# Editing a minibinder against a Synechococcus DUF2555 protein

The target was a DUF2555 domain-containing protein from an unclassified Synechococcus.

Target sequence: MTDSPSITPELIAAQTEASMQDLGRRLDEDDYPSPFAALNDWHLLRAVAIHRPELARPYVHLVDQEPFDED

Starting binder: SKLARRLLIRGWQTVERAKEAGLSPDEAARRFEASAERTLRELGLADSPRARRMAERIRRKFRASAERLLRASEEEMYAIFYEIMPPN

Modelled complex:
């Protein structure tokens, strides 16, 4: 089994409002051929939330899918 | 399936949170078991015998792997979750 593709600064910078809307839709609707494809998109969303928070803001509820803790 | 996808992501996040908090394998497993039950209810599958069997199988494999997961690198976590998740 190969590792997932790296989330690179170039990939993060390439995201737009439109690409994030589609990313959010895919995660919300579970529109994936496999669980691991969804996991990879989840990693991308988290990376965008860290580095470009304004772009990820409408979708942050999809990042923390477990109850929040204070750490 | 939708259940499997949600459980994979939630399982991954459970391990990350457990590493950050210094939880034991048993504590991590208990958190994931609670998360799996919550996921079944959120998806309207709480009374589905098939969904409950799948979730139970995944929970058992998670618990059996929890110590390894807490020691694992990110690359190793992919391999371990590949073992935990159903083949299709």
């Amino acid at each position: 089994m190969t590792d997932s593709p790296s989330i690179t600064p170039e990939l993060i910078a390439a995201q737009t409002e439109a690409s994030m809307q589609d990313l959010g839709r895919r995660l919300d609707e579970d529109d994936y051929p496999s669980p691991f494809a969804a996991l990879n998109d989840w990693h991308l969303l988290r990376a965008v939330a860290i580095h470009r928070p304004e772009l990820a803001r409408p979708y942050v509820h999809l990042v923390d899918q477990e109850p929040f803790d204070e750490d | 399936s939708k259940l499997a996808r949600r459980l994979l992501i939630r399982g991954w996040q459970t391990v990350e949170r457990a590493k950050e908090a210094g939880l034991s394998p048993d504590e991590a497993a208990r958190r994931f078991e609670a998360s799996a039950e919550r996921t079944l209810r959120e998806l309207g599958l709480a009374d589905s015998p098939r969904a409950r069997r799948m979730a139970e199988r995944i929970r058992r494999k998670f618990r059996a792997s929890a110590e390894r997961l807490l020691r694992a690198s990110e690359e190793e976590m992919y391999a371990i979750f590949y073992e935990i998740m159903p083949p299709n």

All structures and outcomes here come from prediction, and none was measured.

## 1. Glu20Tyr

Glu20Tyr, in the binder's first helix, was predicted to be neutral. Neither glutamate nor tyrosine made lasting contact with the target, so the new ring apparently had nothing to offer the interface. The starting design remained the baseline.

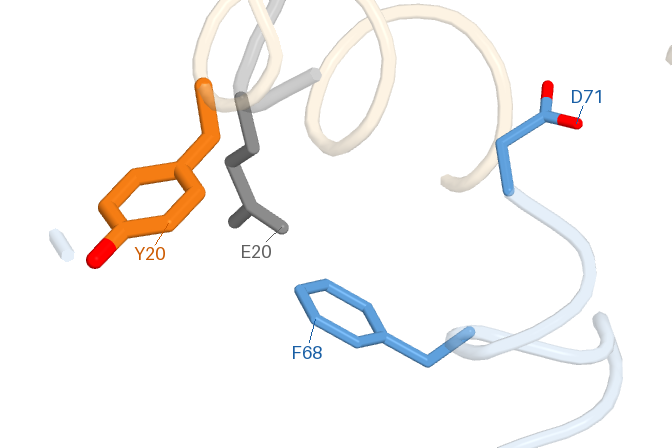
Glu20Tyr is shown with target Phe68 and Asp71, with the old side chain in gray, the new one in orange and the target's residues in blue. These views use one predicted model apiece and draw its polar contacts as dashes; the text follows the consensus of the predictions, so the two can differ.

## 2. Arg31Gln

Arg31Gln, in helix 2, gave a predicted gain and became part of the baseline. The arginine had no consistent partner, whereas glutamine lay against Phe68 in the target's acidic C-terminal tail. That added packing may have outweighed the contacts that binder Gln13 lost with target Glu66.

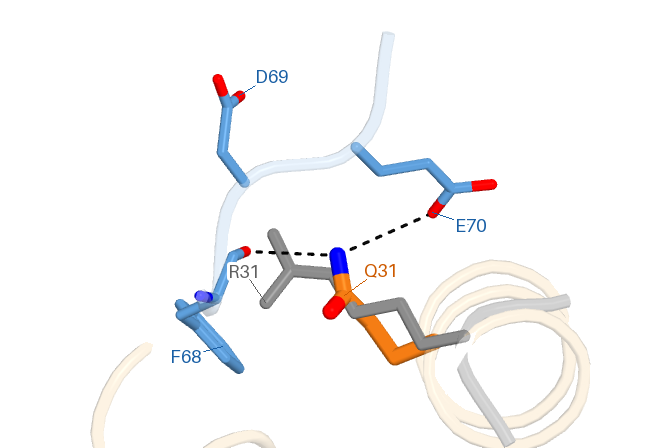
Arg31Gln is shown with target Phe68, Asp69 and Glu70.

## 3. Leu8Met, Gln13Leu and Arg17His

Together, Leu8Met, Gln13Leu and Arg17His were predicted to destabilize the complex severely, and the baseline stood. In helix 1, Leu8 had rested on target Pro35, Phe36 and Leu39, and Gln13 on target Trp42. Arg17 had reached target Phe68 and the backbone of Glu66. The edited binder could not be placed reliably, leaving no new contacts to interpret and no way to single out an edit.

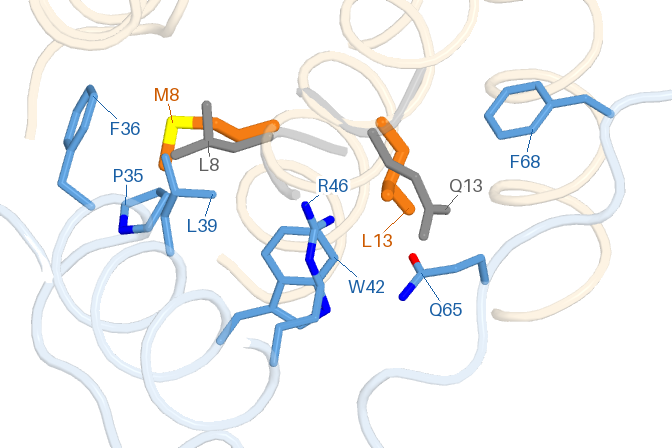
Gln13Leu and Leu8Met are shown with target residues including Pro35, Phe36, Leu39 and Trp42.

## 4. Arg5Gln

Arg5Gln, near the start of helix 1, was predicted to stabilize the complex and was carried forward. Arginine had formed a salt bridge with target Asp30 and stretched across Tyr32, Pro35 and Ala38. Glutamine kept the packing with Asp30 and Ala38 and hydrogen-bonded to the backbone of target Leu27, while binder Gln13 gained a hydrogen bond to target Asp64. The shorter, neutral side chain seemed to fit well enough to make the salt bridge dispensable.

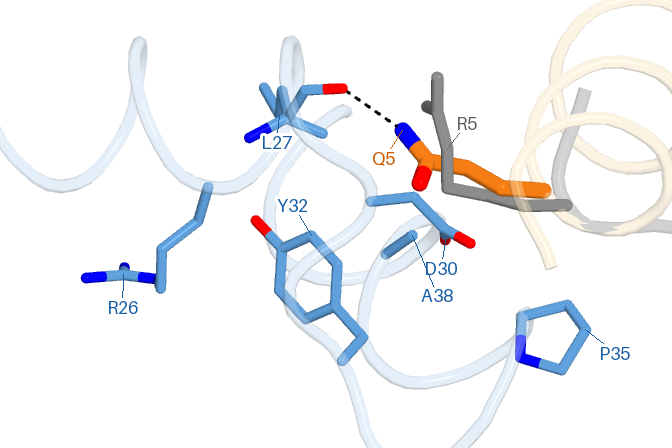
Arg5Gln is shown with target Leu27, Asp30, Tyr32, Pro35 and Ala38.

## 5. Gln5Tyr

Gln5Tyr brought a predicted loss, so glutamine stayed. Tyrosine traded the hydrogen bond to target Leu27 for one to the Tyr32 backbone and extended its packing to Tyr32, Ser34 and Pro35. Elsewhere, binder Trp12 lost target Trp42, and binder Tyr78 lost its hydrogen bond to target His43. The bulky ring may have gained local contact at the expense of how the rest of the binder sat.

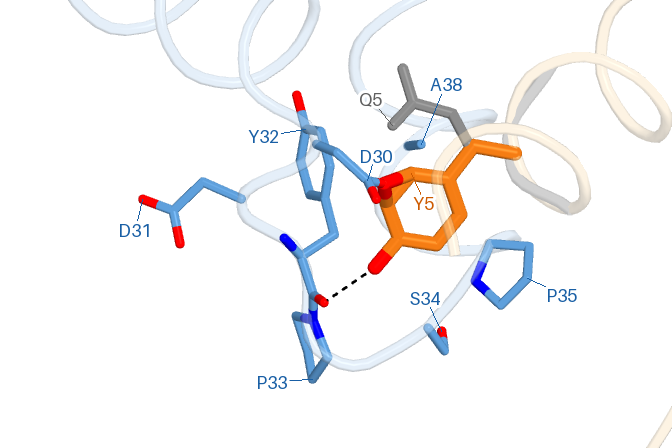
Gln5Tyr is shown with target Asp30, Tyr32, Ser34, Pro35 and Ala38.

## 6. Leu8Lys

Leu8Lys was predicted to be strongly deleterious and was discarded. Leucine had covered the hydrophobic patch formed by target Pro35, Phe36 and Leu39, and with lysine no dependable bound arrangement emerged. The likely reason was the cost of burying a charge among side chains that could not compensate for it.

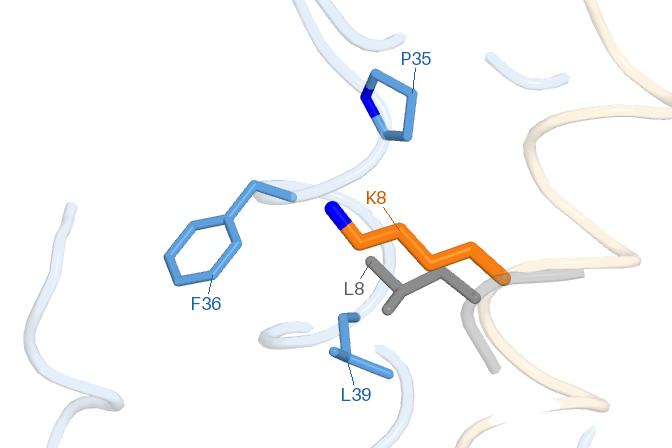
Leu8Lys is shown with target Pro35, Phe36 and Leu39.

## 7. Leu8Ala

Leu8Ala was predicted to destabilize the complex, though less than lysine had, and the baseline kept Leu8. Alanine only grazed target Pro35 and Leu39, and target Phe36 lost contact with both this position and binder Phe81. The patch apparently needed a side chain that was large enough to fill it as well as nonpolar.

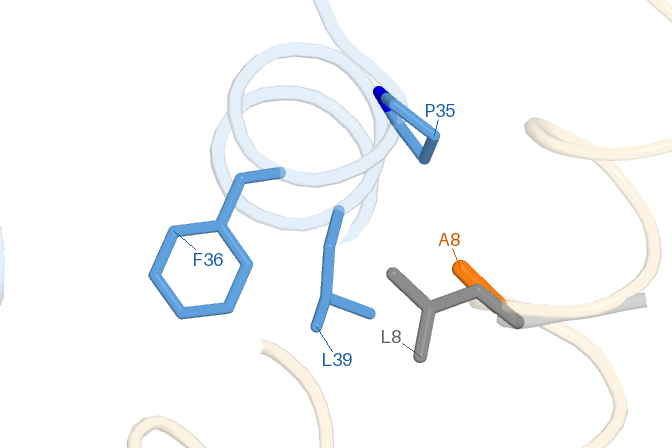
Leu8Ala is shown with target Pro35, Phe36 and Leu39.

## 8. Tyr78Trp

Tyr78Trp, in helix 4, made no predicted difference and was not adopted. Tyrosine had touched target Ser4 and Leu39 and hydrogen-bonded to Asn40 and His43. Tryptophan gave up those bonds but lay against Phe36, Leu39 and Asn40, while binder Trp12 took up a hydrogen bond to target His43. It looked like an even exchange between aromatic residues.

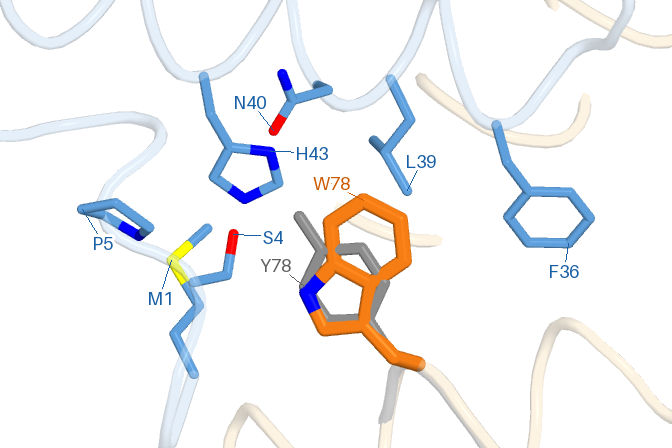
Tyr78Trp is shown with target Ser4, Phe36, Leu39, Asn40 and His43.

## 9. Arg17Thr

A predicted loss followed Arg17Thr, leaving the baseline unchanged. Arginine had formed a salt bridge with target Asp64, hydrogen-bonded to the Glu66 backbone and leaned on Phe68. Threonine kept none of this, and binder Arg10, Gln13 and Ser35 also lost contacts with the same stretch. The short, branched side chain probably could not reach the target's tail to help hold it.

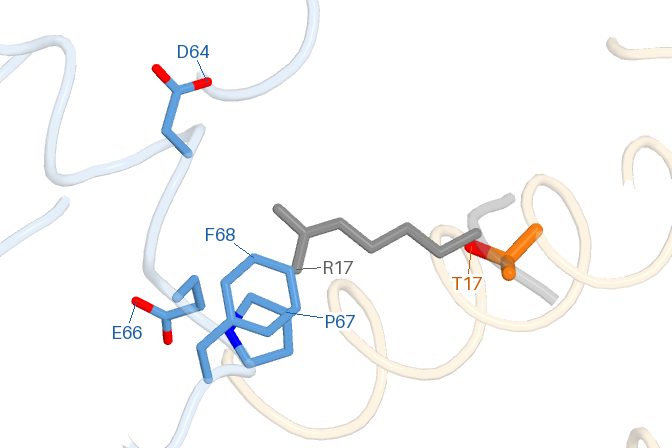
Arg17Thr is shown with target Asp64, Glu66, Pro67 and Phe68.

## 10. Gln5Lys

Gln5Lys was predicted to be deleterious and was dropped. Lysine preserved the hydrogen bond to target Leu27 and the packing with Asp30 and Ala38, and added Tyr32, so the local contacts did not explain the result. As with tyrosine, however, binder Trp12 came away from target Trp42. Lysine and arginine had now both fared worse than glutamine, suggesting that a long cation suited this site poorly despite the nearby aspartate.

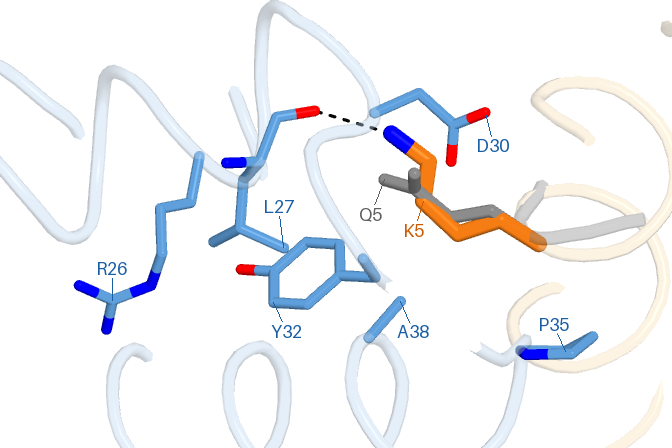
Gln5Lys is shown with target Leu27, Asp30, Tyr32 and Ala38.

## 11. Gln5Glu

Gln5Glu was predicted to be neutral, and glutamine was retained. Glutamate lost the hydrogen bond to target Leu27 and brought a like charge close to Asp30, yet fitted against Asp30, Tyr32, Pro35 and Ala38. Since lysine had kept that bond and done worse, the size and shape shared by glutamine and glutamate probably mattered more than the bond itself.

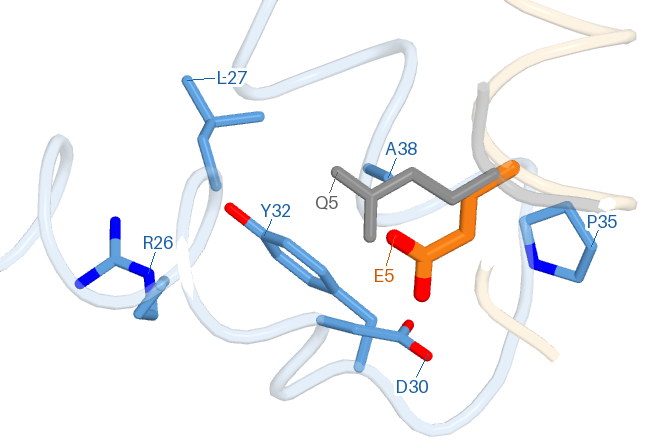
Gln5Glu is shown with target Leu27, Asp30, Tyr32, Pro35 and Ala38.

## 12. Arg10Tyr, Trp12Ile and Arg17Lys

The helix 1 edits Arg10Tyr, Trp12Ile and Arg17Lys together produced a predicted loss, and none was kept. Tyr10 still touched target Gln65 but lacked arginine's salt bridge to Glu66. Ile12 held target Leu39 and Trp42 but no longer reached His43. Lys17 retained target Asp64 and Phe68 without the hydrogen bond to the Glu66 backbone. Each edit removed something, so the cost could not be assigned to any one.

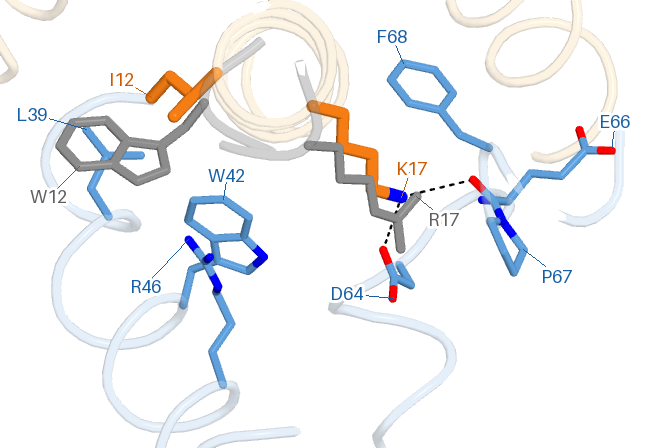
Arg17Lys and Trp12Ile are shown with target residues including Leu39, Trp42, Asp64, Glu66 and Phe68.

## 13. Glu75Lys

Glu75Lys, in helix 4, left predicted binding about the same, and the baseline stood. Glutamate had no regular partner, while lysine touched target Met1. A contact with the chain's presumably mobile end may have been worth little, or been offset by the links lost from binder Arg10 and Gln13 to target Glu66 and Asp64.

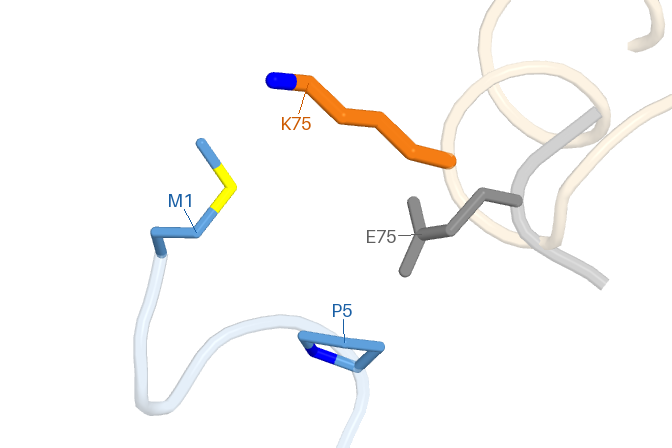
Glu75Lys is shown with target Met1 and Pro5.

## 14. Gln5Leu, Arg6Lys and Leu23Ile

Combining Gln5Leu, Arg6Lys and Leu23Ile was predicted to destabilize the complex, so the variant was set aside. Leu5 sat against target Asp30, Pro35 and Ala38 but could not hydrogen-bond to Leu27. Position 6 exchanged a glancing contact with target Asp28 for one with Asp30, and loop position 23 lost its faint touch on target Phe68. Position 5 was the most engaged of these, but its effect was not isolated.

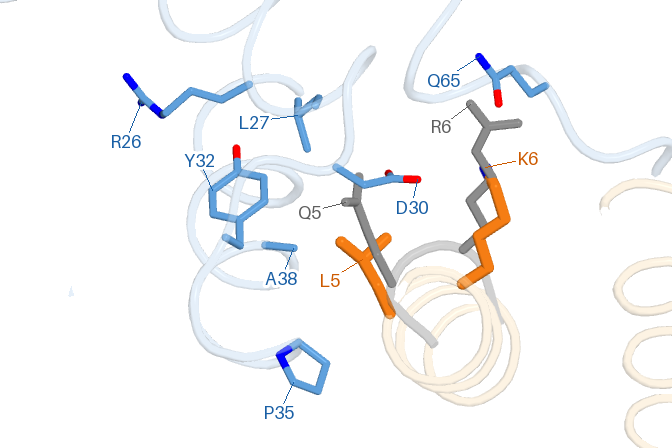
Gln5Leu and Arg6Lys are shown with target residues including Leu27, Asp30, Pro35 and Ala38.

## 15. Arg17Met

Arg17Met was predicted to be neutral, and the baseline kept arginine. Methionine gave up the salt bridge to target Asp64 and the hydrogen bond to the Glu66 backbone, but still lay against Phe68. Set beside the predicted loss with threonine, this suggested that reaching the tail mattered more here than carrying a positive charge.

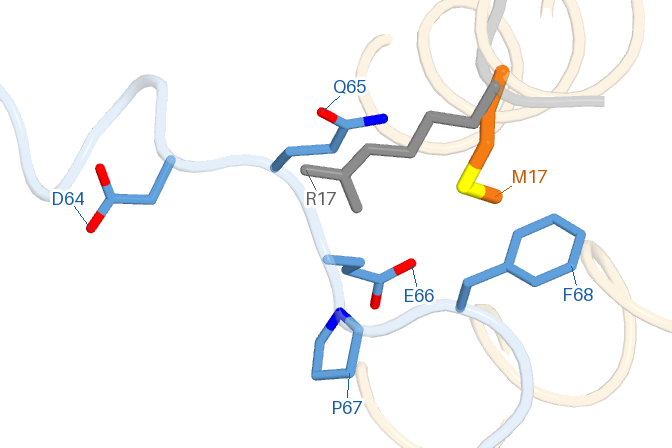
Arg17Met is shown with target Asp64, Glu66 and Phe68.

## 16. Ala4Met, Arg10Glu and Glu16Asp

Ala4Met, Arg10Glu and Glu16Asp, all in helix 1, were jointly predicted to be deleterious and were not carried forward. Met4 touched target Pro35 as alanine had, and Asp16 preserved the salt bridge to target Arg46. Glu10 lost target Glu66 and only brushed Gln65, while binder Trp12 lost target Trp42. Reversing a charge beside the acidic tail was a plausible cause, though it was not tested alone.

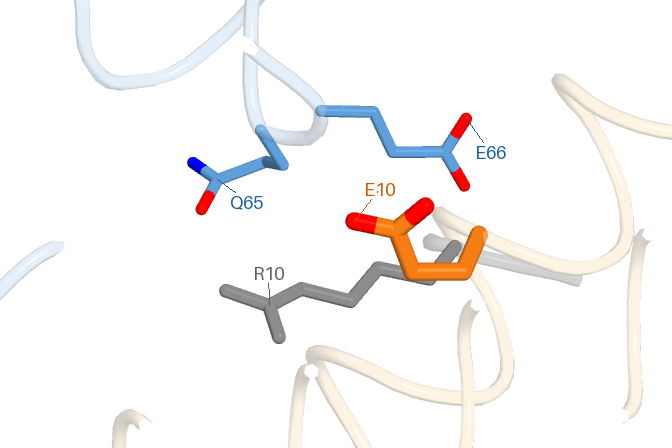
Arg10Glu is shown with target Gln65 and Glu66.

## 17. Gln31Arg, Arg59Met and Pro86Ser

Gln31Arg, Arg59Met and Pro86Ser together gave a large predicted gain and became the baseline. The restored Arg31 kept glutamine's contact with target Phe68 and added a salt bridge to Asp69. Position 59, in helix 3, and position 86, in the terminal loop, had no sustained target contact before or after. Binder Lys2 and Arg6 also engaged target Asp28, although Arg10 lost its salt bridge to target Glu66.

Arginine alone could not take the credit, since it had found no partner at position 31 in the starting design. The other edits may have acted indirectly through the binder's fold, but the contacts did not show how.

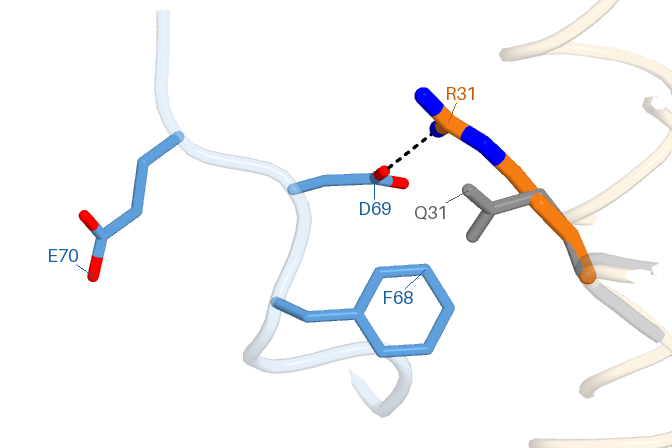
Gln31Arg is shown with target Phe68, Asp69 and Glu70.

## The resulting design

The last variant was the best overall, with a confidently modelled interface and a large predicted gain over the start. Its net edits were Arg5Gln, Arg59Met and Pro86Ser.

Final binder: SKLAQRLLIRGWQTVERAKEAGLSPDEAARRFEASAERTLRELGLADSPRARRMAERIMRKFRASAERLLRASEEEMYAIFYEIMSPN

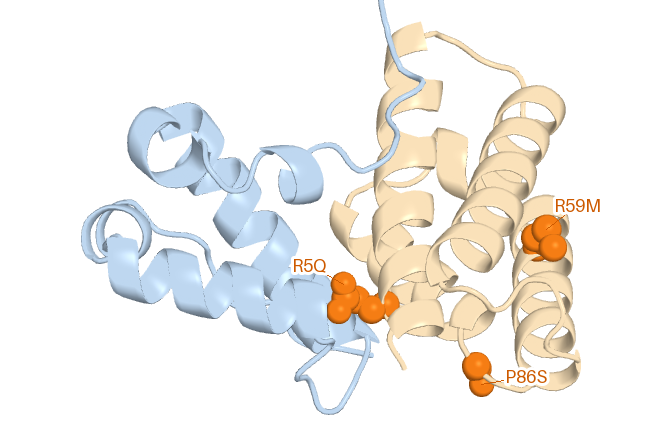
The final complex is shown with the target in pale blue, the binder in pale orange and the side chains that differ from the start as orange spheres.

## What the predictions favored

The predictions favored hydrophobic cover for target Pro35, Phe36, Leu39 and Trp42. Binder Leu8 was the clearest requirement, tolerating neither shrinkage to alanine nor the charge of lysine. Ile9 and Trp12 continued that surface, and Phe81, Tyr82 and Met85 gathered around target Phe36. Binder position 78 accepted either tyrosine or tryptophan.

At binder position 5, beside target Leu27, Asp30 and Ala38, they favored a medium-sized polar side chain, glutamine or glutamate, over a long cation or a bulky ring.

Along the target's tail, from Asp64 to Asp69, the best model used basic and polar binder residues: Arg10, Gln13, Arg17, Arg31, Ser35 and Arg38. Position 17 appeared to need length, with methionine serving as well as arginine. Variants replacing Arg10 fared worse, though always alongside other edits. Nearby, an acidic residue at binder position 16 paired with target Arg46.

The changes to avoid were charging or hollowing out the hydrophobic center, crowding position 5 and putting a short side chain at position 17. Extra contacts or opposite charges alone did not guarantee a predicted gain.